Tuning a minibinder against a Nocardia DUF4254 domain-containing protein

The target, a DUF4254 domain-containing protein from Nocardia: MMRAVCGFAGTSDPVLHAAHELAGLHERREQLVPGDTSEIDWQRAHLVCEIDRWVVLRSPRPATTAPMHTESIGAVVDRMAHFAAITYRALACGAEAELRAAQTRLHELACGYDDLVVEVANGARRLPDGPEDDTPENGDAQPSRNRPRTE

The starting design, a 73-residue minibinder: MSRSEKNEKKIDKATEKLKEFVKSYKSGSSKAKEIFEKFEKLFEYAKKGYKNYGALIVVQMYIEFFEKKKKKQ

Computed backbone of the complex, before any changes:
Amino acid sequence: MMRAVCGFAGTSDPVLHAAHELAGLHERREQLVPGDTSEIDWQRAHLVCEIDRWVVLRSPRPATTAPMHTESIGAVVDRMAHFAAITYRALACGAEAELRAAQTRLHELACGYDDLVVEVANGARRLPDGPEDDTPENGDAQPSRNRPRTE
Amino acid sequence: MSRSEKNEKKIDKATEKLKEFVKSYKSGSSKAKEIFEKFEKLFEYAKKGYKNYGALIVVQMYIEFFEKKKKKQ
């Protein structure tokens, strides 16, 4: 009797689903530039946020001293989709120099993703909160890093 | 089925689609074909390697591209 196992594929379905959608969005984006891409970019941000929420829910809390990675997992996947779309277009067009450069970046990202995920899963690496952390949209979120309050 | 076995099946399926794409590749450019074969290596690496989720993500993205090209035709 086969056990229903919460497998790696099951736990990563949100990431694979988002990757599929991001690839399509990036392909459409390439066709629209320099035109208005704001709707596509909004949808990309939403998908990135979905990935990052899922990662937070499935990851252990890192040690407060663990090193911080520069991008969220969702941001890494979005960059993978960007370069994947570039390589696909460049392959079809015979743009060899662009294809070679983008394929190198895509290969690096794919390998780096696996390394990062292992460290995150082990609690050995901290992630930023995603692209929205660098946009102080809701203003003054107060990290309590080096200024304890006396109030 | 184990989590690793599910991922291997997805990689196998996408690898077969990639092989079909390469076989049907009719561009005369040997440069594009050579670089496309490097994608085959990435997918084969994902199939054989430990910790191959990044390659599976790339495979999933290329499945979307293949499906979109099919619809456009």
């Amino acid at each position: 009797m086969m056990r229903a196992v919460c497998g790696f594929a099951g736990t990563s379905d949100p990431v694979l689903h988002a990757a599929h959608e991001l690839a399509g969005l990036h392909e459409r984006r390439e066709q629209l530039v320099p035109g208005d891409t704001s709707e596509i970019d909004w949808q990309r941000a939403h998908l990135v946020c979905e990935i990052d929420r899922w990662v937070v829910l499935r990851s252990p809390r890192p040690a407060t001293t663990a090193p911080m990675h520069t991008e969220s997992i969702g941001a890494v996947v979005d960059r993978m989709a960007h370069f994947a779309a570039i390589t696909y277009r460049a392959l079809a067009c015979g743009a060899e120099a662009e294809l070679r450069a983008a394929q190198t970046r895509l290969h690096e990202l794919a390998c780096g993703y696996d390394d990062l995920v292992v460290e995150v899963a082990n609690g050995a690496r901290r992630l930023p909160d995603g692209p929205e952390d660098d946009t102080p949209e809701n203003g003054d979120a107060q990290p309590s890093r080096n200024r304890p309050r006396t109030e | 089925m184990s989590r690793s076995e599910k991922n291997e099946k997805k990689i196998d399926k996408a690898t077969e689609k990639l092989k079909e794409f390469v076989k049907s590749y009719k561009s005369g450019s040997s440069k594009a074909k050579e670089i496309f074969e490097k994608f085959e290596k990435l997918f084969e690496y994902a199939k054989k390697g430990y910790k191959n989720y990044g390659a599976l993500i790339v495979v999933q993205m290329y499945i979307e591209f293949f499906e979109k090209k099919k619809k456009k035709q």

The target site is mostly helical. Its nonpolar middle includes A19, A23, M80, A81 and A84, with H20, Y88 and D114 around it. The starting binder lays its third helix across this surface.

All structures and binding effects here are computed, not measured. Each mutant is built on and compared with the working design, the best so far. Mutations are always in the binder.

Is binding preserved, improved or reduced by K10->L, G54->S and K69->F? K10 has no steady target contact, the G54 backbone hydrogen-bonds to target D114, and K69 grazes target Y88.

Result: Greatly improved in the prediction, making this the working design. S54 keeps the backbone bond and adds hydrogen bonds to target D114 and the A110 backbone. L10 makes no steady contact, F69 only grazes Y88, and the binder shifts. Serine's small hydroxyl plausibly anchors the helix, though its contribution isn't isolated.

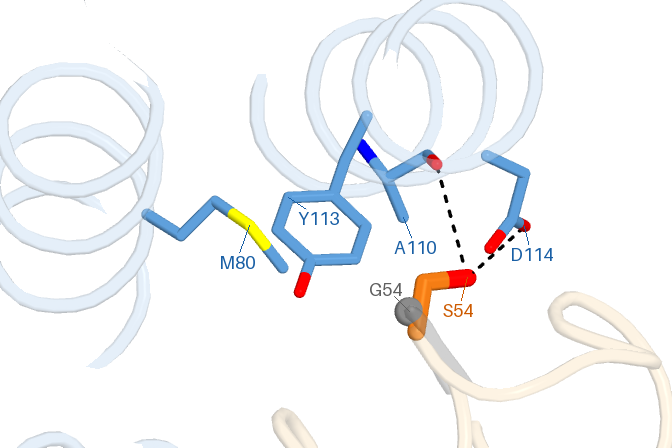
G54->S beside target A110 and D114, with the old side chain gray, the new one orange and target residues blue. Throughout, dashed lines are the polar contacts of just the one model drawn; the description keeps to bonds found in a majority of the models.

M61 nestles among target A19, A23, M80, A81 and A84. Will the M61->E mutant bind worse?

Result: Yes, it is predicted to be far worse. No reliable bound arrangement emerges, probably because burying a charge among nonpolar side chains is costly.

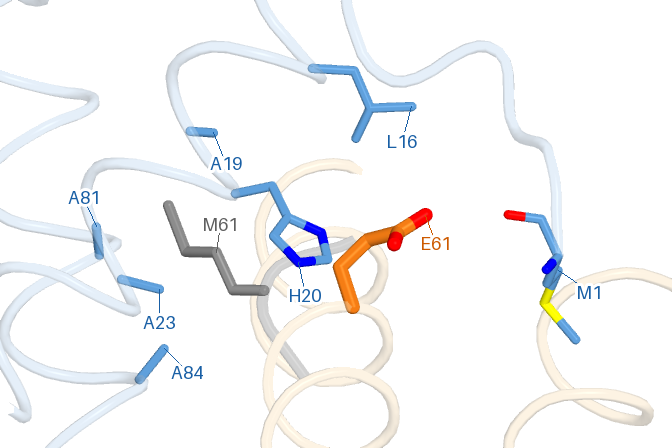
M61->E among target A19, A23, A81 and A84.

Which binds more strongly, the working design or a mutant with Y50->R, S54->D and F65->R? Y50 touches target H107 and A110, S54 bonds to A110 and D114, and F65 covers A23, E27, A84, A85 and Y88.

Result: The working design, by a large computed margin. The binder moves, R50 loses steady contact, and R65 covers less of the patch despite bonding to the target A23 backbone. D54 sits near target D114, so charge repulsion may compound the lost packing.

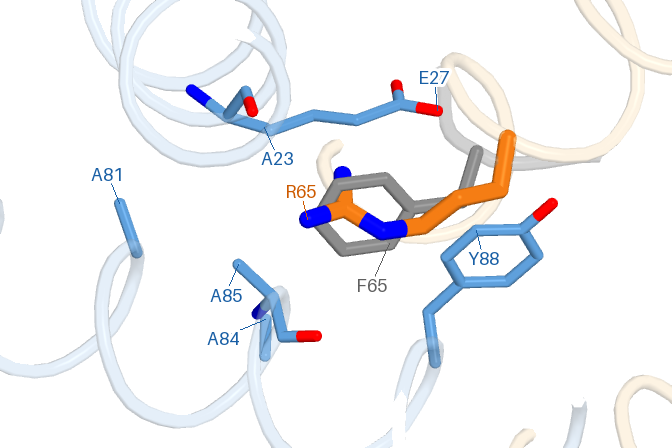
F65->R near target A23, A85 and Y88.

E64 hydrogen-bonds to target H20 and touches A23 and G24. Does E64->N preserve, improve or reduce binding?

Result: Predicted binding is preserved, and the working design keeps E64. N64 bonds to the target H20 backbone, while a shift lets binder E67 bond to H20 too, perhaps compensating for the shorter side chain.

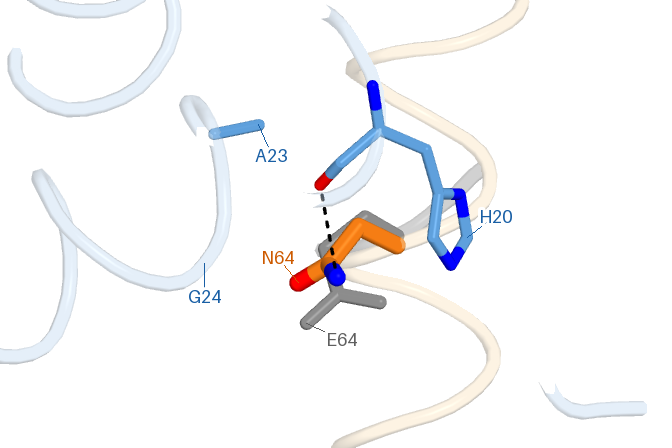
E64->N beside target H20, A23 and G24.

Y62 currently rests against target L106. Is Y62->L going to bind worse?

Result: Yes, much worse in the model. L62 only brushes target A84, the binder shifts, and its E64 leaves target A23. Leucine may lack the aromatic ring's reach.

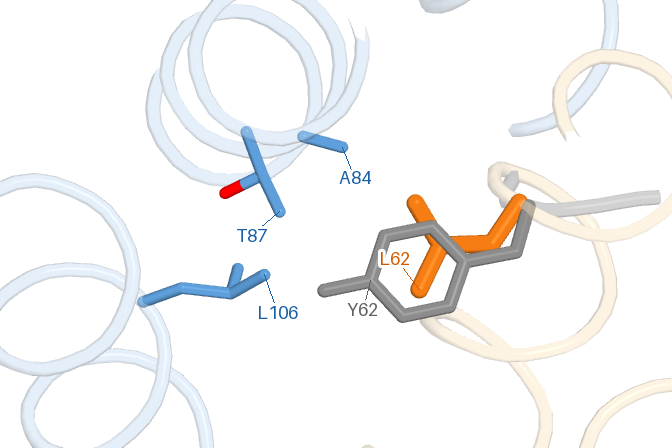
Y62->L near target A84, T87 and L106.

How does L18->Q with K38->L rank against the working design? L18 has no steady target contact, while K38 touches target L91.

Result: The working design is predicted to bind far more strongly. The mutant cannot be placed with confidence. A polar residue at 18 might disturb the binder's own packing, but either mutation could be responsible.

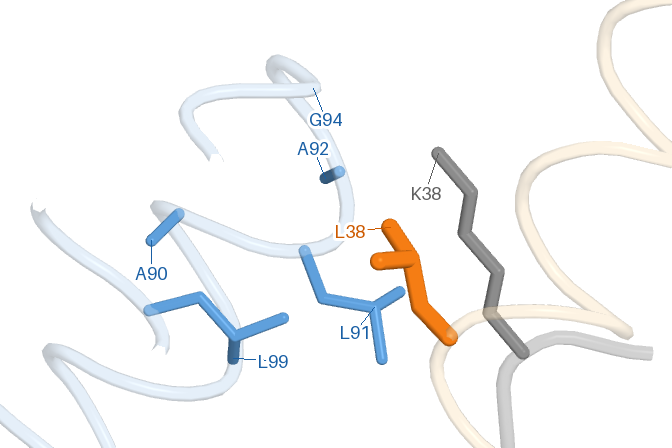
K38->L overlaid on the earlier pose, near target L91 and L99.

I57 contacts target V15, M80 and Y113. Is binding preserved, improved or reduced following I57->V?

Result: Improved, by prediction, and V57 joins the working design. It keeps target M80 and Y113 but gives up V15, while binder I63 gains contact with target H20. The smaller side chain may let the helix settle better.

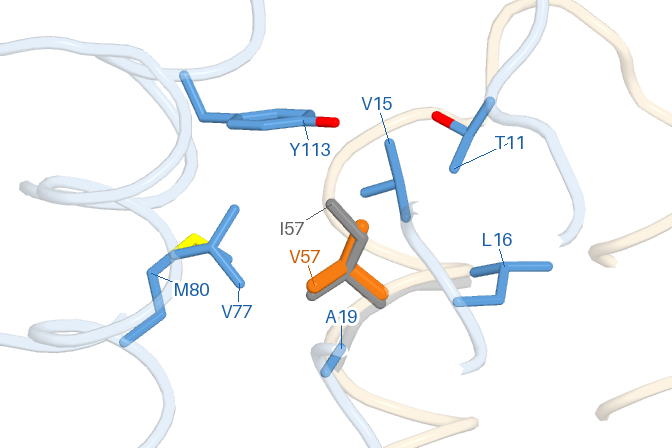
I57->V among target V15, M80 and Y113.

Will a mutant with K31->R, L56->Q and E67->T bind worse? K31 has no steady partner, L56 touches target L16, and E67 hydrogen-bonds to target H20.

Result: Yes, computed binding is far worse. There is no dependable complex to inspect, though a more polar 56 and a shorter 67 could both weaken existing contacts.

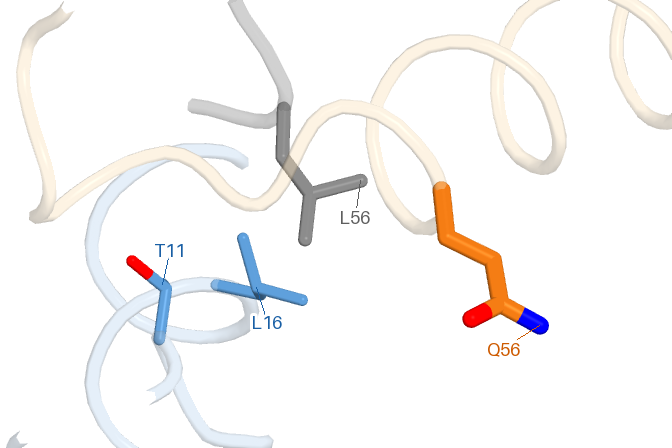
L56->Q overlaid on the earlier pose, near target T11 and L16.

Which is stronger, the working design or K19->N, V58->A and M61->E together? K19 touches target L91, V58 meets target L106, and M61 fills the alanine-rich patch.

Result: The working design, by a wide predicted margin. The mutant has no convincing placement. M61->E did this alone, so we learn little about its companions.

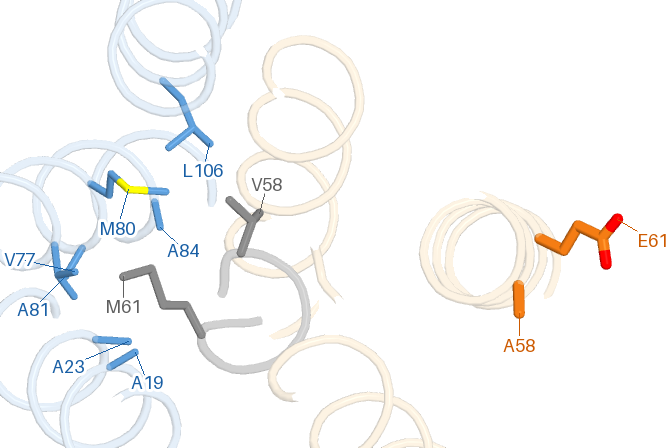
M61->E and V58->A overlaid on the earlier pose, near target M80, A84 and L106.

Y62 now touches target A84 and hydrogen-bonds to Q103. Does binding hold, rise or fall with Y62->M?

Result: It falls sharply in the prediction, leaving the bound geometry uncertain. Like leucine, methionine lacks tyrosine's ring and hydroxyl, suggesting that hydrophobicity alone is insufficient here.

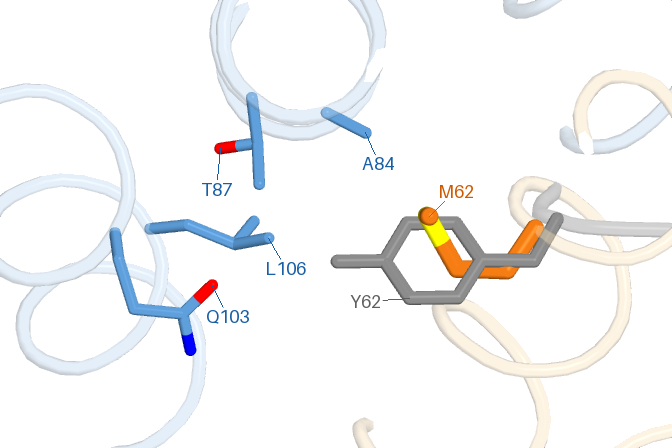
Y62->M near target A84, Q103 and L106.

Is Y53->K with V58->I going to bind worse? Y53, in a loop, lies against target Y113, D114 and V117, and V58 touches target L106.

Result: No, it is predicted to bind better, and both mutations carry forward. I58 reaches target M80 as well as L106, while K53 just skims Y113 and D114. Fuller nonpolar packing or a positive charge near D114 could help, although no salt bridge appears.

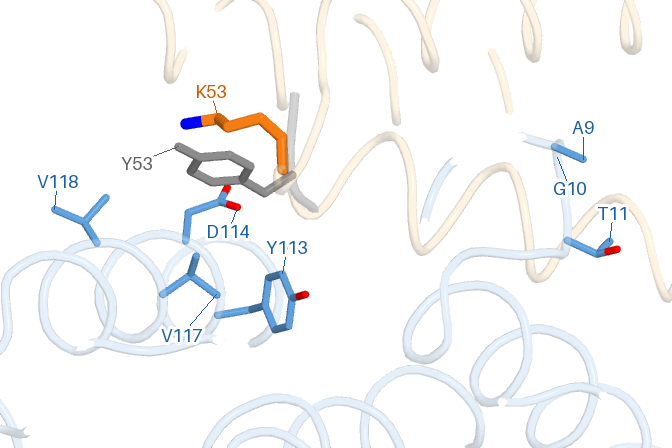
Y53->K beside target Y113, D114 and V117.

L56 leans on target L16. How does L56->Q alone rank against the working design?

Result: The working design has stronger modelled binding. Q56 still touches L16, but a polar amide probably suits that leucine less well. Binder S54 also loses contact with target Y113.

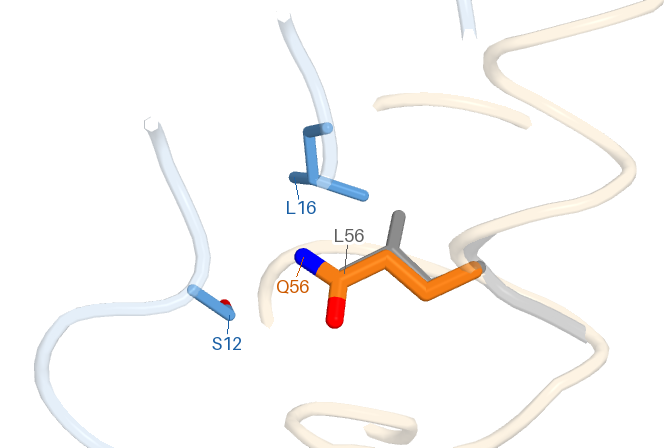
L56->Q beside target S12 and L16.

Is binding preserved, improved or reduced by G28->T with E64->N? G28 is a loop residue without steady target contact, and E64 engages target H20, A23 and G24.

Result: Greatly reduced in the model. N64 again bonds to the H20 backbone, but the binder shifts. Its I35 gains target L91, while its first helix loses contacts with target H107 and D114. E64->N was neutral earlier, so the loop may need glycine's flexibility, though the working design has also changed since then.

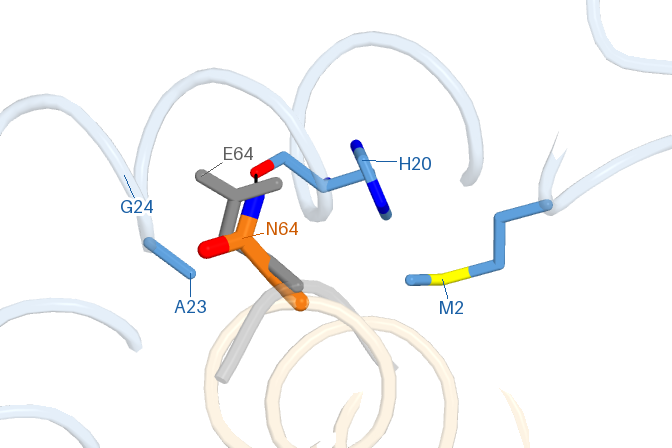
E64->N near target H20, A23 and G24.

Will V57->K, I58->Y and E67->R make binding worse? V57 touches target M80 and Y113, I58 touches M80 and L106, and E67 bonds to H20.

Result: Yes, far worse by prediction, with no trustworthy docking. Charge at 57 and bulk at 58 probably fit poorly around target M80, and R67 may contribute.

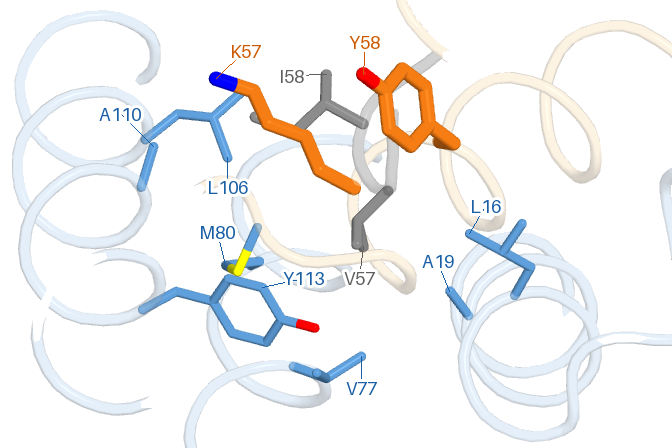
V57->K and I58->Y overlaid on the earlier pose, near target M80, L106 and Y113.

Which binds more strongly, K33->A with Q73->N or the working design? Neither original residue steadily touches the target.

Result: Neither; their predictions look equivalent, and the working design stays. The replacements also make no steady contact, which likely explains the tolerance.

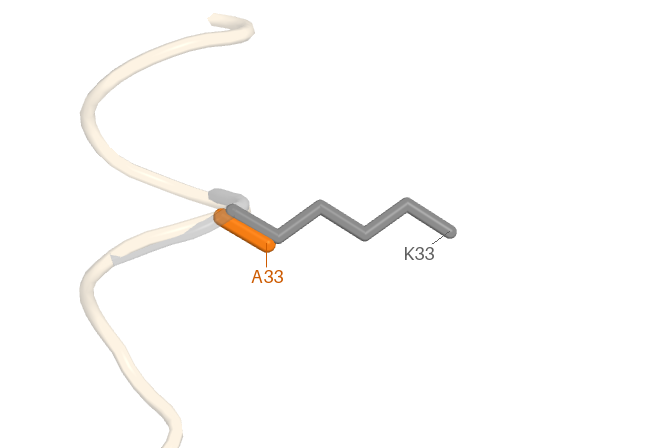
K33->A, with no target residue close enough to draw.

Do S54->G, Y62->Q and F65->L preserve, improve or reduce binding? S54 bonds to target A110 and D114, Y62 engages A84 and Q103, and F65 spans the patch between A23 and Y88.

Result: They reduce predicted binding. G54 keeps only its backbone bond, Q62 makes glancing contacts, and L65 loses target A85. Other contacts come and go. The smaller side chains probably fit less fully, but their effects can't be separated.

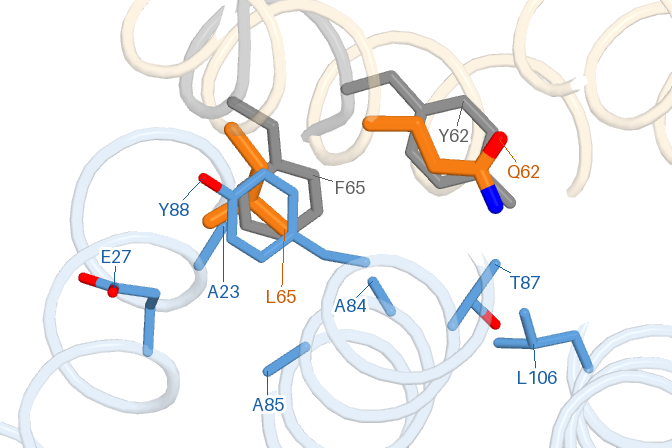
F65->L and Y62->Q near target A84, A85, T87 and Y88.

The best design overall carries K10->L, Y53->K, G54->S, I57->V, V58->I and K69->F. It is predicted to bind far better than the start, with a confidently modelled interface.

Its sequence: MSRSEKNEKLIDKATEKLKEFVKSYKSGSSKAKEIFEKFEKLFEYAKKGYKNKSALVIVQMYIEFFEKFKKKQ

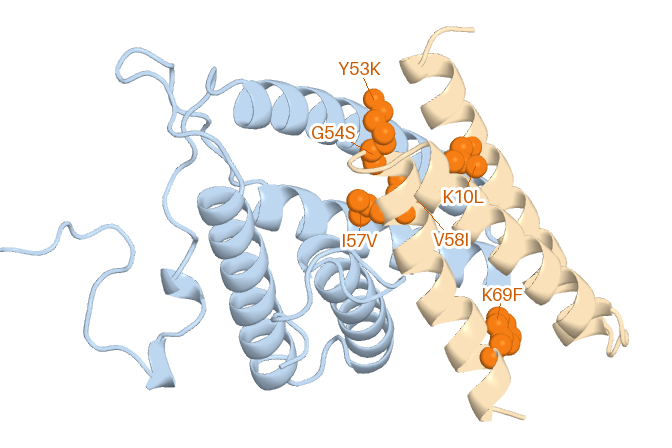
The final complex, with the target pale blue, the binder pale orange and side chains changed from the start as orange spheres.

So what does this target want? The predictions favor a helix with a carefully sized nonpolar face: binder M61 in the alanine-rich patch, V57 and I58 around target M80, and L56 against target L16. Tyrosine outperforms leucine and methionine at 62. They also favor S54, a small hydrogen-bonding residue near target A110 and D114, and aromatic F65 beside target Y88, although 54, 58 and 65 change only in combinations.

Around that face, polar binder residues Q60, E64 and E67 bond to target H20, and the first helix adds contacts with target L91, Q103 and H107. The predictions argue against burying a charge at 61, making 56 polar or dropping the tyrosine at 62. More tentatively, avoid an acid beside target D114, a charge at 57 or 65, and a bulky ring at 58.